Student: The target is pyridoxamine 5'-phosphate oxidase: MTPPPTLAEVRAEAFRRLAHGVADRRSAFHTPALATLGPDGAPAIRTLVLRGFDPGTRTLALHTDRRSGKWAELAAEPRAALHAYDAAAQVQLRLSGRAALHAGDAVAAAAWAGSGPGSRLSYGIAPAPGTPVPEPPPAPREAEGGGEAHFAVILLRFDRMEWLHLHHAGHRRARFHWRPEGLEETWLVP

The starting design is a 63-residue minibinder: QFYETFEEAFKEAQKLLKNMSPEDQKKFEKAFKEFKKYTDDEQLGLMRLLLQAIKRKLIFDKR

Folding the sequences together gives this model.
């Protein structure tokens, strides 16, 4: 059995997983779940694509449609959580923080310019995400245009992270909390 | 590549932008100017995220 990692090694590995999630569509961390507070105070959750990660500011970039429910939810309550799980590695990551919303500004414009044509298609579709339809629509192939007007960026800056590794020889759990006075890190009972 | 200063990240972005359409170059350059409104740490974070977007676009366009 290898020696257990240090808390610093766990933190570095978690950040590498986030960076890899941005870079590789096959990573389990490419499509994390984002939790928000719904309009009636109930939890709301959905899968999003992880589009960027800056470890220096602990900021994740996600893309969304400003017509969506999650946009309105984050505008009303910016606190959010993100969850990812890699079943092959048996590693779970939970992040908590605050979202900054960007639409029609320089951040959104730059992110749109950096997006490929396939990624842009859904933003140009006339019915907003979540609109009831009588049958499954075909995959979009050509946008009607105007998609940039609906495009938005969520910058989630997290200040709390929990890491869980499931292993038959012993589970490990760690917590990291970035406070103004410094990083608090500790092992937890799994 | 992790960039530790805004100047390092900016130079790399300028180099990569030469391979993009004039319209996309203009959008990124406008964003660079507007990032000056943010604190130094926020500028650097935004710049690093922007570089990730530029690199992804260039990889996609090569296909």
């Amino acid at each position: 059995m290898t020696p257990p990692p240090t808390l610093a090694e766990v933190r570095a590995e978690a950040f590498r997983r986030l960076a890899h999630g941005v870079a590789d569509r096959r990573s389990a961390f490419h499509t994390p779940a984002l939790a928000t507070l719904g309009p009636d105070g109930a939890p709301a959750i959905r899968t999003l694509v992880l589009r960027g990660f800056d470890p220096g500011t602990r900021t994740l970039a996600l893309h969304t449609d400003r017509r969506s429910g999650k946009w309105a939810e984050l505008a009303a309550e910016p606190r959010a959580a993100l969850h990812a799980y890699d079943a092959a590695a048996q590693v779970q990551l939970r992040l908590s923080g605050r979202a900054a919303l960007h639409a029609g500004d320089a951040v959104a414009a730059a992110a749109w310019a950096g997006s490929g044509p396939g990624s842009r298609l859904s933003y140009g579709i006339a019915p907003a995400p979540g609109t009831p339809v009588p049958e499954p629509p075909p995959a979009p192939r050509e946008a009607e245009g105007g998609g940039e007007a609906h495009f938005a960026v969520i910058l989630l800056r997290f200040d709390r992270m929990e890491w869980l590794h499931l292993h038959h020889a012993g589970h490990r759990r760690a917590r990291f909390h970035w406070r103004p006075e410094g990083l608090e890190e500790t092992w937890l009972v799994p | 590549q992790f960039y530790e200063t805004f100047e390092e990240a900016f130079k790399e972005a300028q180099k990569l932008l030469k391979n993009m359409s004039p319209e996309d170059q203009k959008k990124f350059e406008k964003a660079f100017k507007e990032f000056k409104k943010y604190t130094d740490d926020e500028q650097l974070g935004l710049m690093r995220l922007l570089l990730q977007a530029i690199k992804r676009k260039l990889i996609f366009d090569k296909r």

Where do they meet?

Tutor: The binder's second helix lies against a target helix bearing Ala106, Val107, Ala110 and Ala113. Its third helix meets the target strand from Arg51 to Asp54 and the loop after Gly114. All structures and outcomes here, however plausible, are computed rather than measured.

Student: What happens on changing binder Arg56 to Glu?

Tutor: Computed binding goes down. Arginine hydrogen-bonds to the backbone of target Arg51, whereas glutamate, shorter and unable to donate such a bond, only grazes that residue. The starting design remains the incumbent, our best so far.

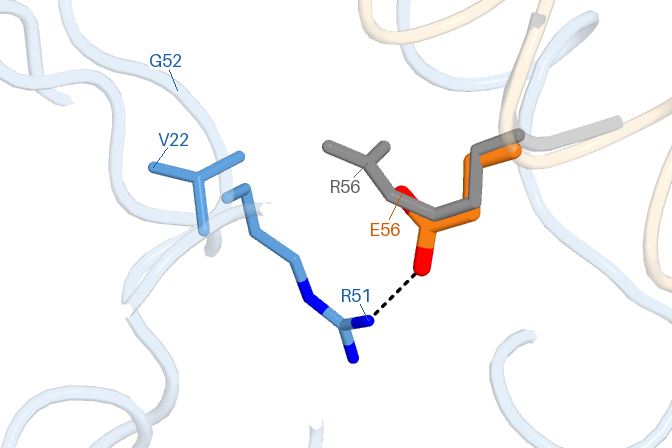
Binder Arg56 to Glu near target Val22, Arg51 and Gly52, with the old side chain gray, the new one orange and target residues blue. Throughout, dashed lines are the polar contacts of just the one model drawn; the description keeps to bonds found in a majority of the models.

Student: And Phe28 to Trp with Gln52 to Ile?

Tutor: This candidate is predicted to destabilize the complex greatly. Binder Phe28 rests on target Ala110 and Ala113, and binder Gln52 hydrogen-bonds to the backbone of target Phe53. Neither new side chain can be placed reliably, so excess bulk and a lost bond are only possible causes.

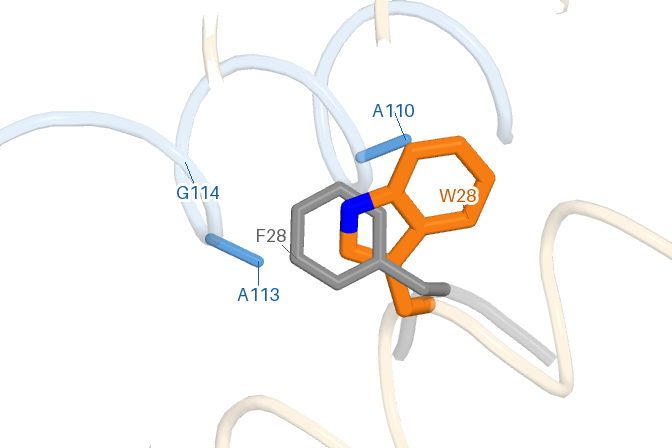
Binder Phe28 to Trp beside target Ala110, Ala113 and Gly114.

Student: What about Tyr38 to Thr with Asp41 to Glu?

Tutor: The pair is predicted to be harmless but no better, so the incumbent stays. Both original residues merely brush the target. Binder Thr38 makes no lasting contact, while Glu41 meets target Thr57 and forms a salt bridge with target Arg157. An added bridge need not bring a net gain.

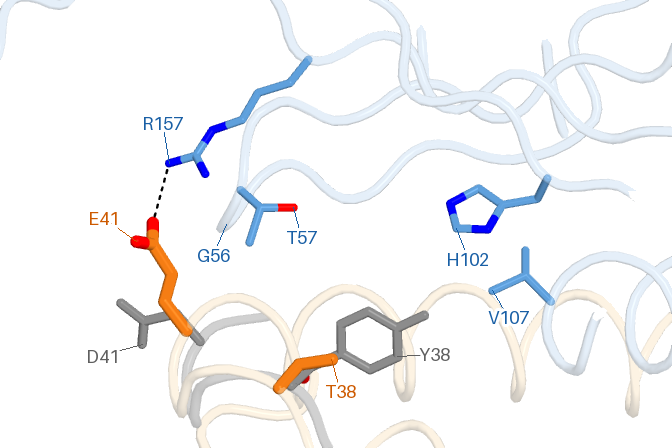
Binder Asp41 to Glu and Tyr38 to Thr, with target Thr57, His102, Val107 and Arg157.

Student: How does Gly45 to Ser with Lys57 to Thr fare?

Tutor: Computed binding goes down. Binder Ser45 adds hydrogen bonds to target Asp54 and Thr57. At binder position 57, lysine lies on target Gly114 near the like-charged Arg120, while threonine bonds to the backbone of target Gly114 and Gly116. However, binder Arg56 loses its backbone bond and Lys27 leaves target Ala113, which may outweigh the gains.

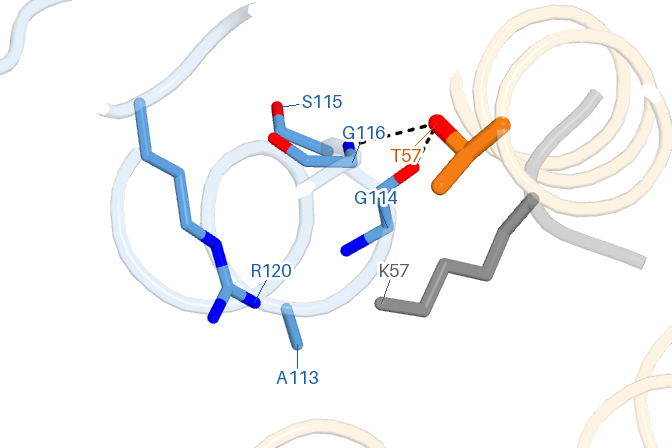
Binder Lys57 to Thr near target Gly114, Ser115, Gly116 and Arg120.

Student: And Phe2 to His with Arg48 to Gln?

Tutor: Together they are predicted to be very harmful. Binder Phe2 covers target Pro55 and Gly56, where histidine finds no stable contact. Neutral glutamine gives up arginine's salt bridge with target Asp54. Either loss could matter.

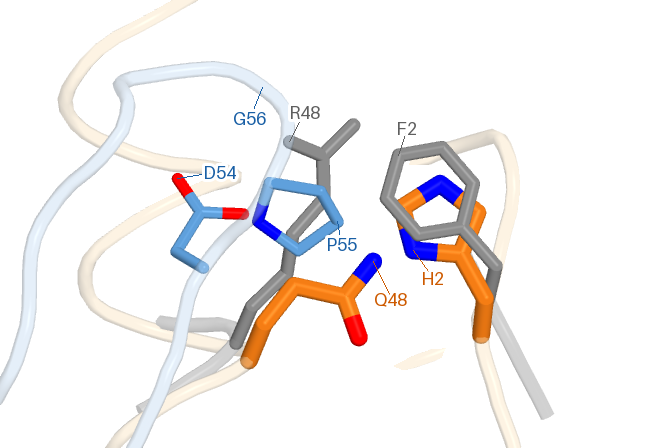
Binder Arg48 to Gln and Phe2 to His, with target Asp54, Pro55 and Gly56.

Student: What does Asp24 to Tyr do?

Tutor: It is predicted to destabilize the complex. Aspartate only skims target Ala113 and Arg120, while tyrosine settles against Ala113. The contacts offer no clear explanation, though removing a negative charge near the arginine may be costly.

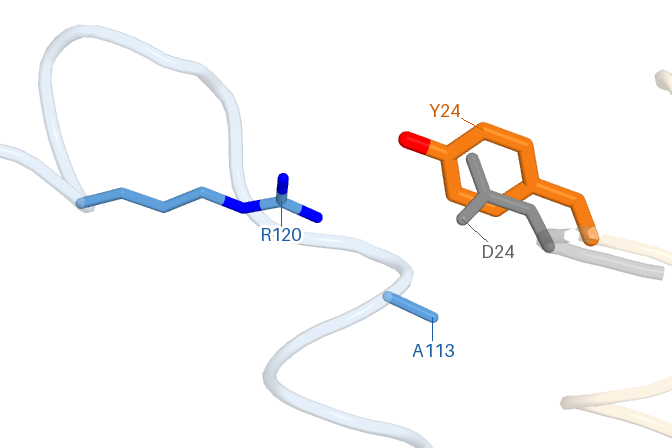
Binder Asp24 to Tyr beside target Ala113 and Arg120.

Student: And Phe28 to Leu?

Tutor: Computed binding goes up, and this candidate becomes the incumbent. Leucine keeps the contacts with target Ala110 and Ala113. Binder Asp24 now meets Ala113 and forms a salt bridge with target Arg120, and binder Phe35 reaches target Ala106, though binder Lys27 leaves Ala113. A smaller side chain may let the helices sit together more comfortably.

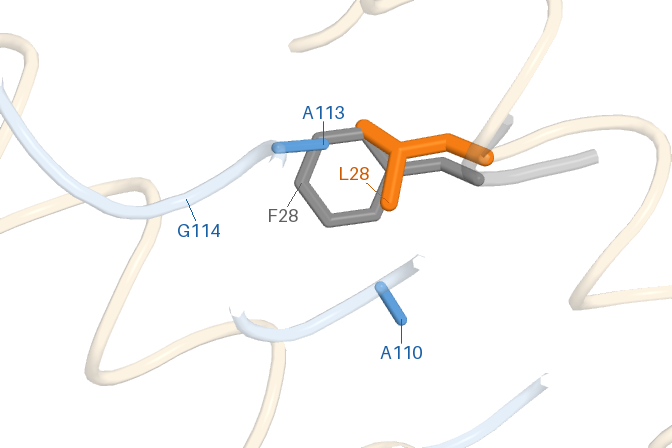
Binder Phe28 to Leu beside target Ala110, Ala113 and Gly114.

Student: What comes of Asp24 to Asn with Leu49 to Tyr?

Tutor: Computed binding goes down sharply. Asparagine loses the bridge to target Arg120. Binder Leu49 lies across target Gly52, Phe53, Asp54 and Ala61, whereas tyrosine leaves Phe53 and Asp54 and hydrogen-bonds to target His63. Binder Gln52 also loses its backbone bond. The ring may displace the helix, but either replacement could be responsible.

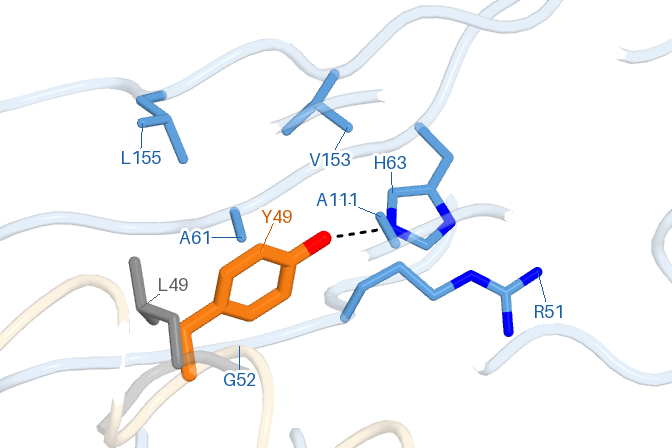
Binder Leu49 to Tyr among target Arg51, Gly52, Ala61, His63 and Ala111.

Student: How about Glu34 to Gln with Leu49 to Ile?

Tutor: This pair is predicted to stabilize the complex, and both enter the incumbent. Binder position 34 still touches target Ala106, and isoleucine keeps leucine's partners. Among the shifts elsewhere, binder Gln52 reaches target Val22 and binder Lys57 bonds to the backbone of target Ser115. Isoleucine's different branching may seat the helix better, although this candidate cannot apportion credit.

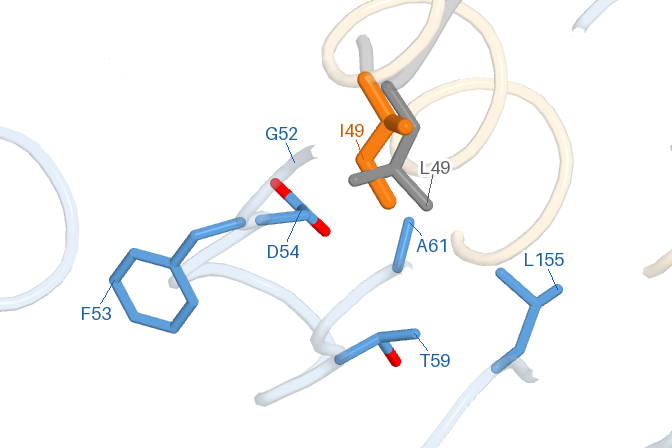
Binder Leu49 to Ile among target Gly52, Phe53, Asp54, Thr59 and Ala61.

Student: And Gln52 to Glu?

Tutor: That replacement is predicted to be very harmful. The contact with target Val22 and the bond to the backbone of target Phe53 both vanish. Glutamate is nearly the same size but charged and without an amide donor, which suggests that this spot depends on glutamine's chemistry.

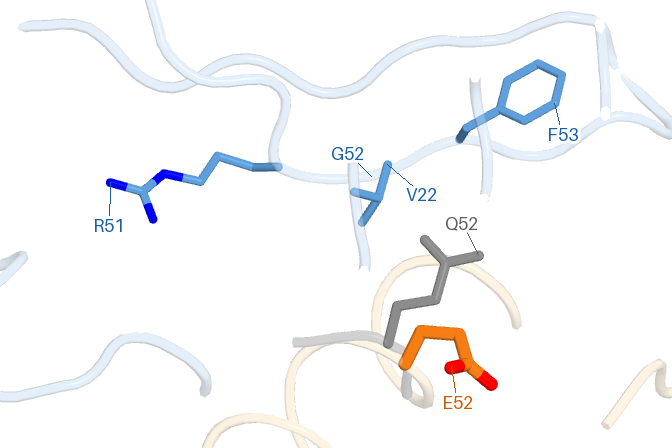
Binder Gln52 to Glu near target Val22, Arg51, Gly52 and Phe53.

Student: What about Gln34 back to Glu, with Ala53 to Ser?

Tutor: The combination is predicted to be helpful and becomes the incumbent. Binder position 34 still meets target Ala106, and position 53 still meets target Gly114. Serine adds a hydroxyl with little bulk, but the unchanged contacts do not explain the gain.

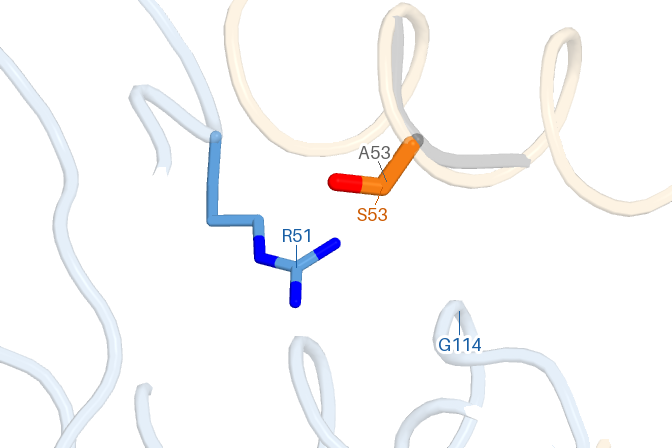
Binder Ala53 to Ser near target Arg51 and Gly114.

Student: And Glu34 to Gln by itself?

Tutor: Computed binding holds level, so Glu34 stays. Either side chain rests on target Ala106. This indifference points to binder Ser53 as the source of the previous gain and, less directly, to Ile49 for the one before.

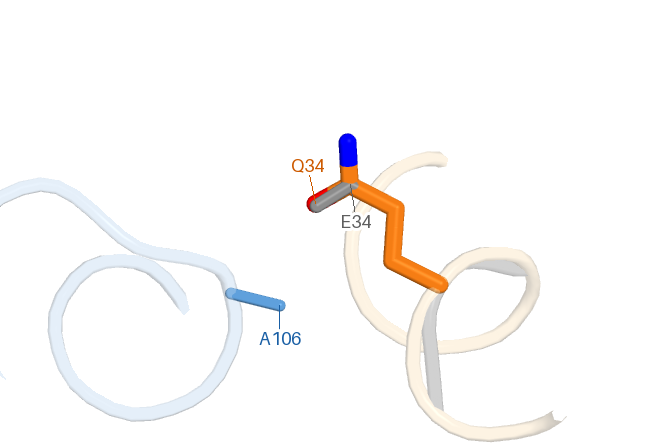
Binder Glu34 to Gln beside target Ala106.

Student: What follows from Ser53 to Tyr with Lys57 to Arg?

Tutor: They are predicted to destabilize the complex greatly. Arginine keeps lysine's contacts, including bonds to the backbone of target Ala113 and Ser115. Tyrosine reaches beyond target Gly114 to Arg51, Ala111 and His63, hydrogen-bonding to the histidine. Meanwhile binder Ile49 leaves target Phe53 and binder Gln52 leaves target Val22, perhaps through crowding.

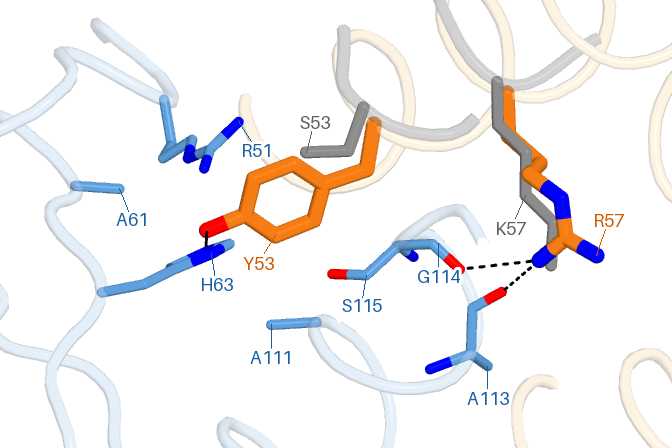
Binder Lys57 to Arg and Ser53 to Tyr, with target Arg51, His63, Ala113, Gly114 and Ser115.

Student: And Ser53 to Tyr alone?

Tutor: Computed binding goes down, though less steeply. Tyrosine again bonds to target His63, while binder Ile49 loses target Gly52 and Phe53, and binder Gln52 loses target Val22. The ring seems to pry its neighbours away. Binder Arg57 apparently worsens matters alongside it, for reasons the contacts leave unclear.

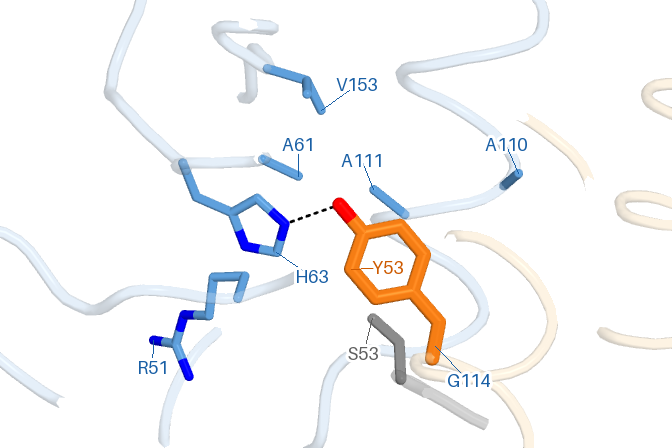
Binder Ser53 to Tyr among target Arg51, His63, Ala111 and Gly114.

Student: What does Lys57 to Phe do?

Tutor: It is predicted to be harmful. Phenylalanine lies along target Ser115, Gly116 and Pro117 and removes the like charge near target Arg120. Yet it forfeits lysine's bonds to the target backbone, which probably matter more.

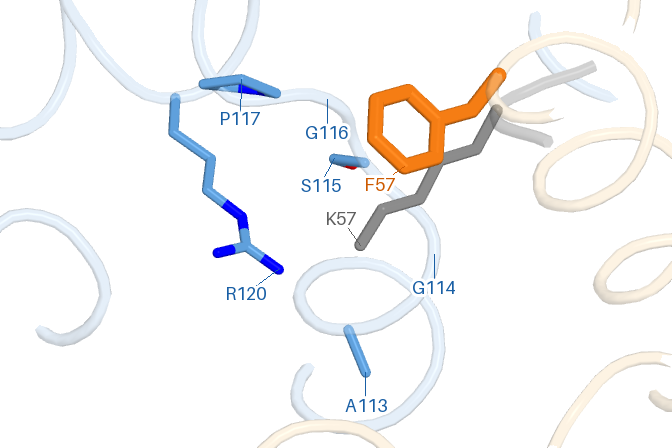
Binder Lys57 to Phe near target Ala113, Ser115, Gly116, Pro117 and Arg120.

Student: Which design is best overall?

Tutor: The one carrying Phe28 to Leu, Leu49 to Ile and Ala53 to Ser. Its computed binding is far better than the starting design's, and its interface is predicted with confidence.

Its sequence is: QFYETFEEAFKEAQKLLKNMSPEDQKKLEKAFKEFKKYTDDEQLGLMRILLQSIKRKLIFDKR

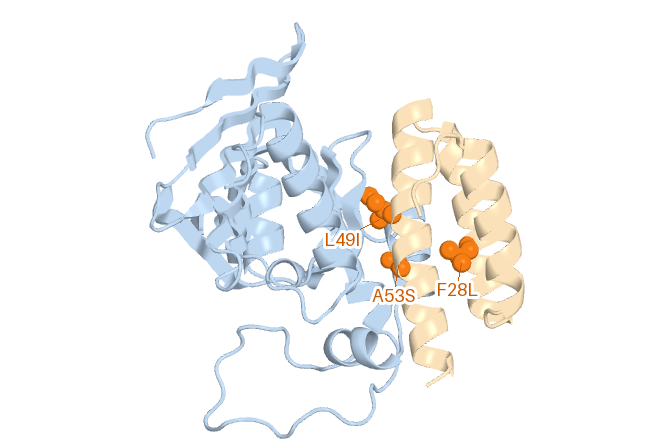
The whole final complex, with the target pale blue, the binder pale orange and side chains that differ from the start as orange spheres.

Student: So what does this target want from a binder?

Tutor: The predictions favor modest side chains against its alanine- and glycine-rich surface: binder Leu28 on the helix, Ile49 across the strand and small Ser53 beside target Gly114. They also favor hydrogen-bond donors that reach the target backbone, namely binder Gln52, Arg56 and Lys57. Around these, binder Asp24, Lys27 and Arg48 pair with target Arg120, Glu148 and Asp54 respectively, although no candidate isolates those bridges. Binder position 34 accepts Glu or Gln.

The predictions disfavor acids at binder positions 52 and 56, and aromatic rings at 24, 53, 57 and possibly 49. Above all, they argue against bulk that gains new contacts at the expense of the existing fit along the target's backbone.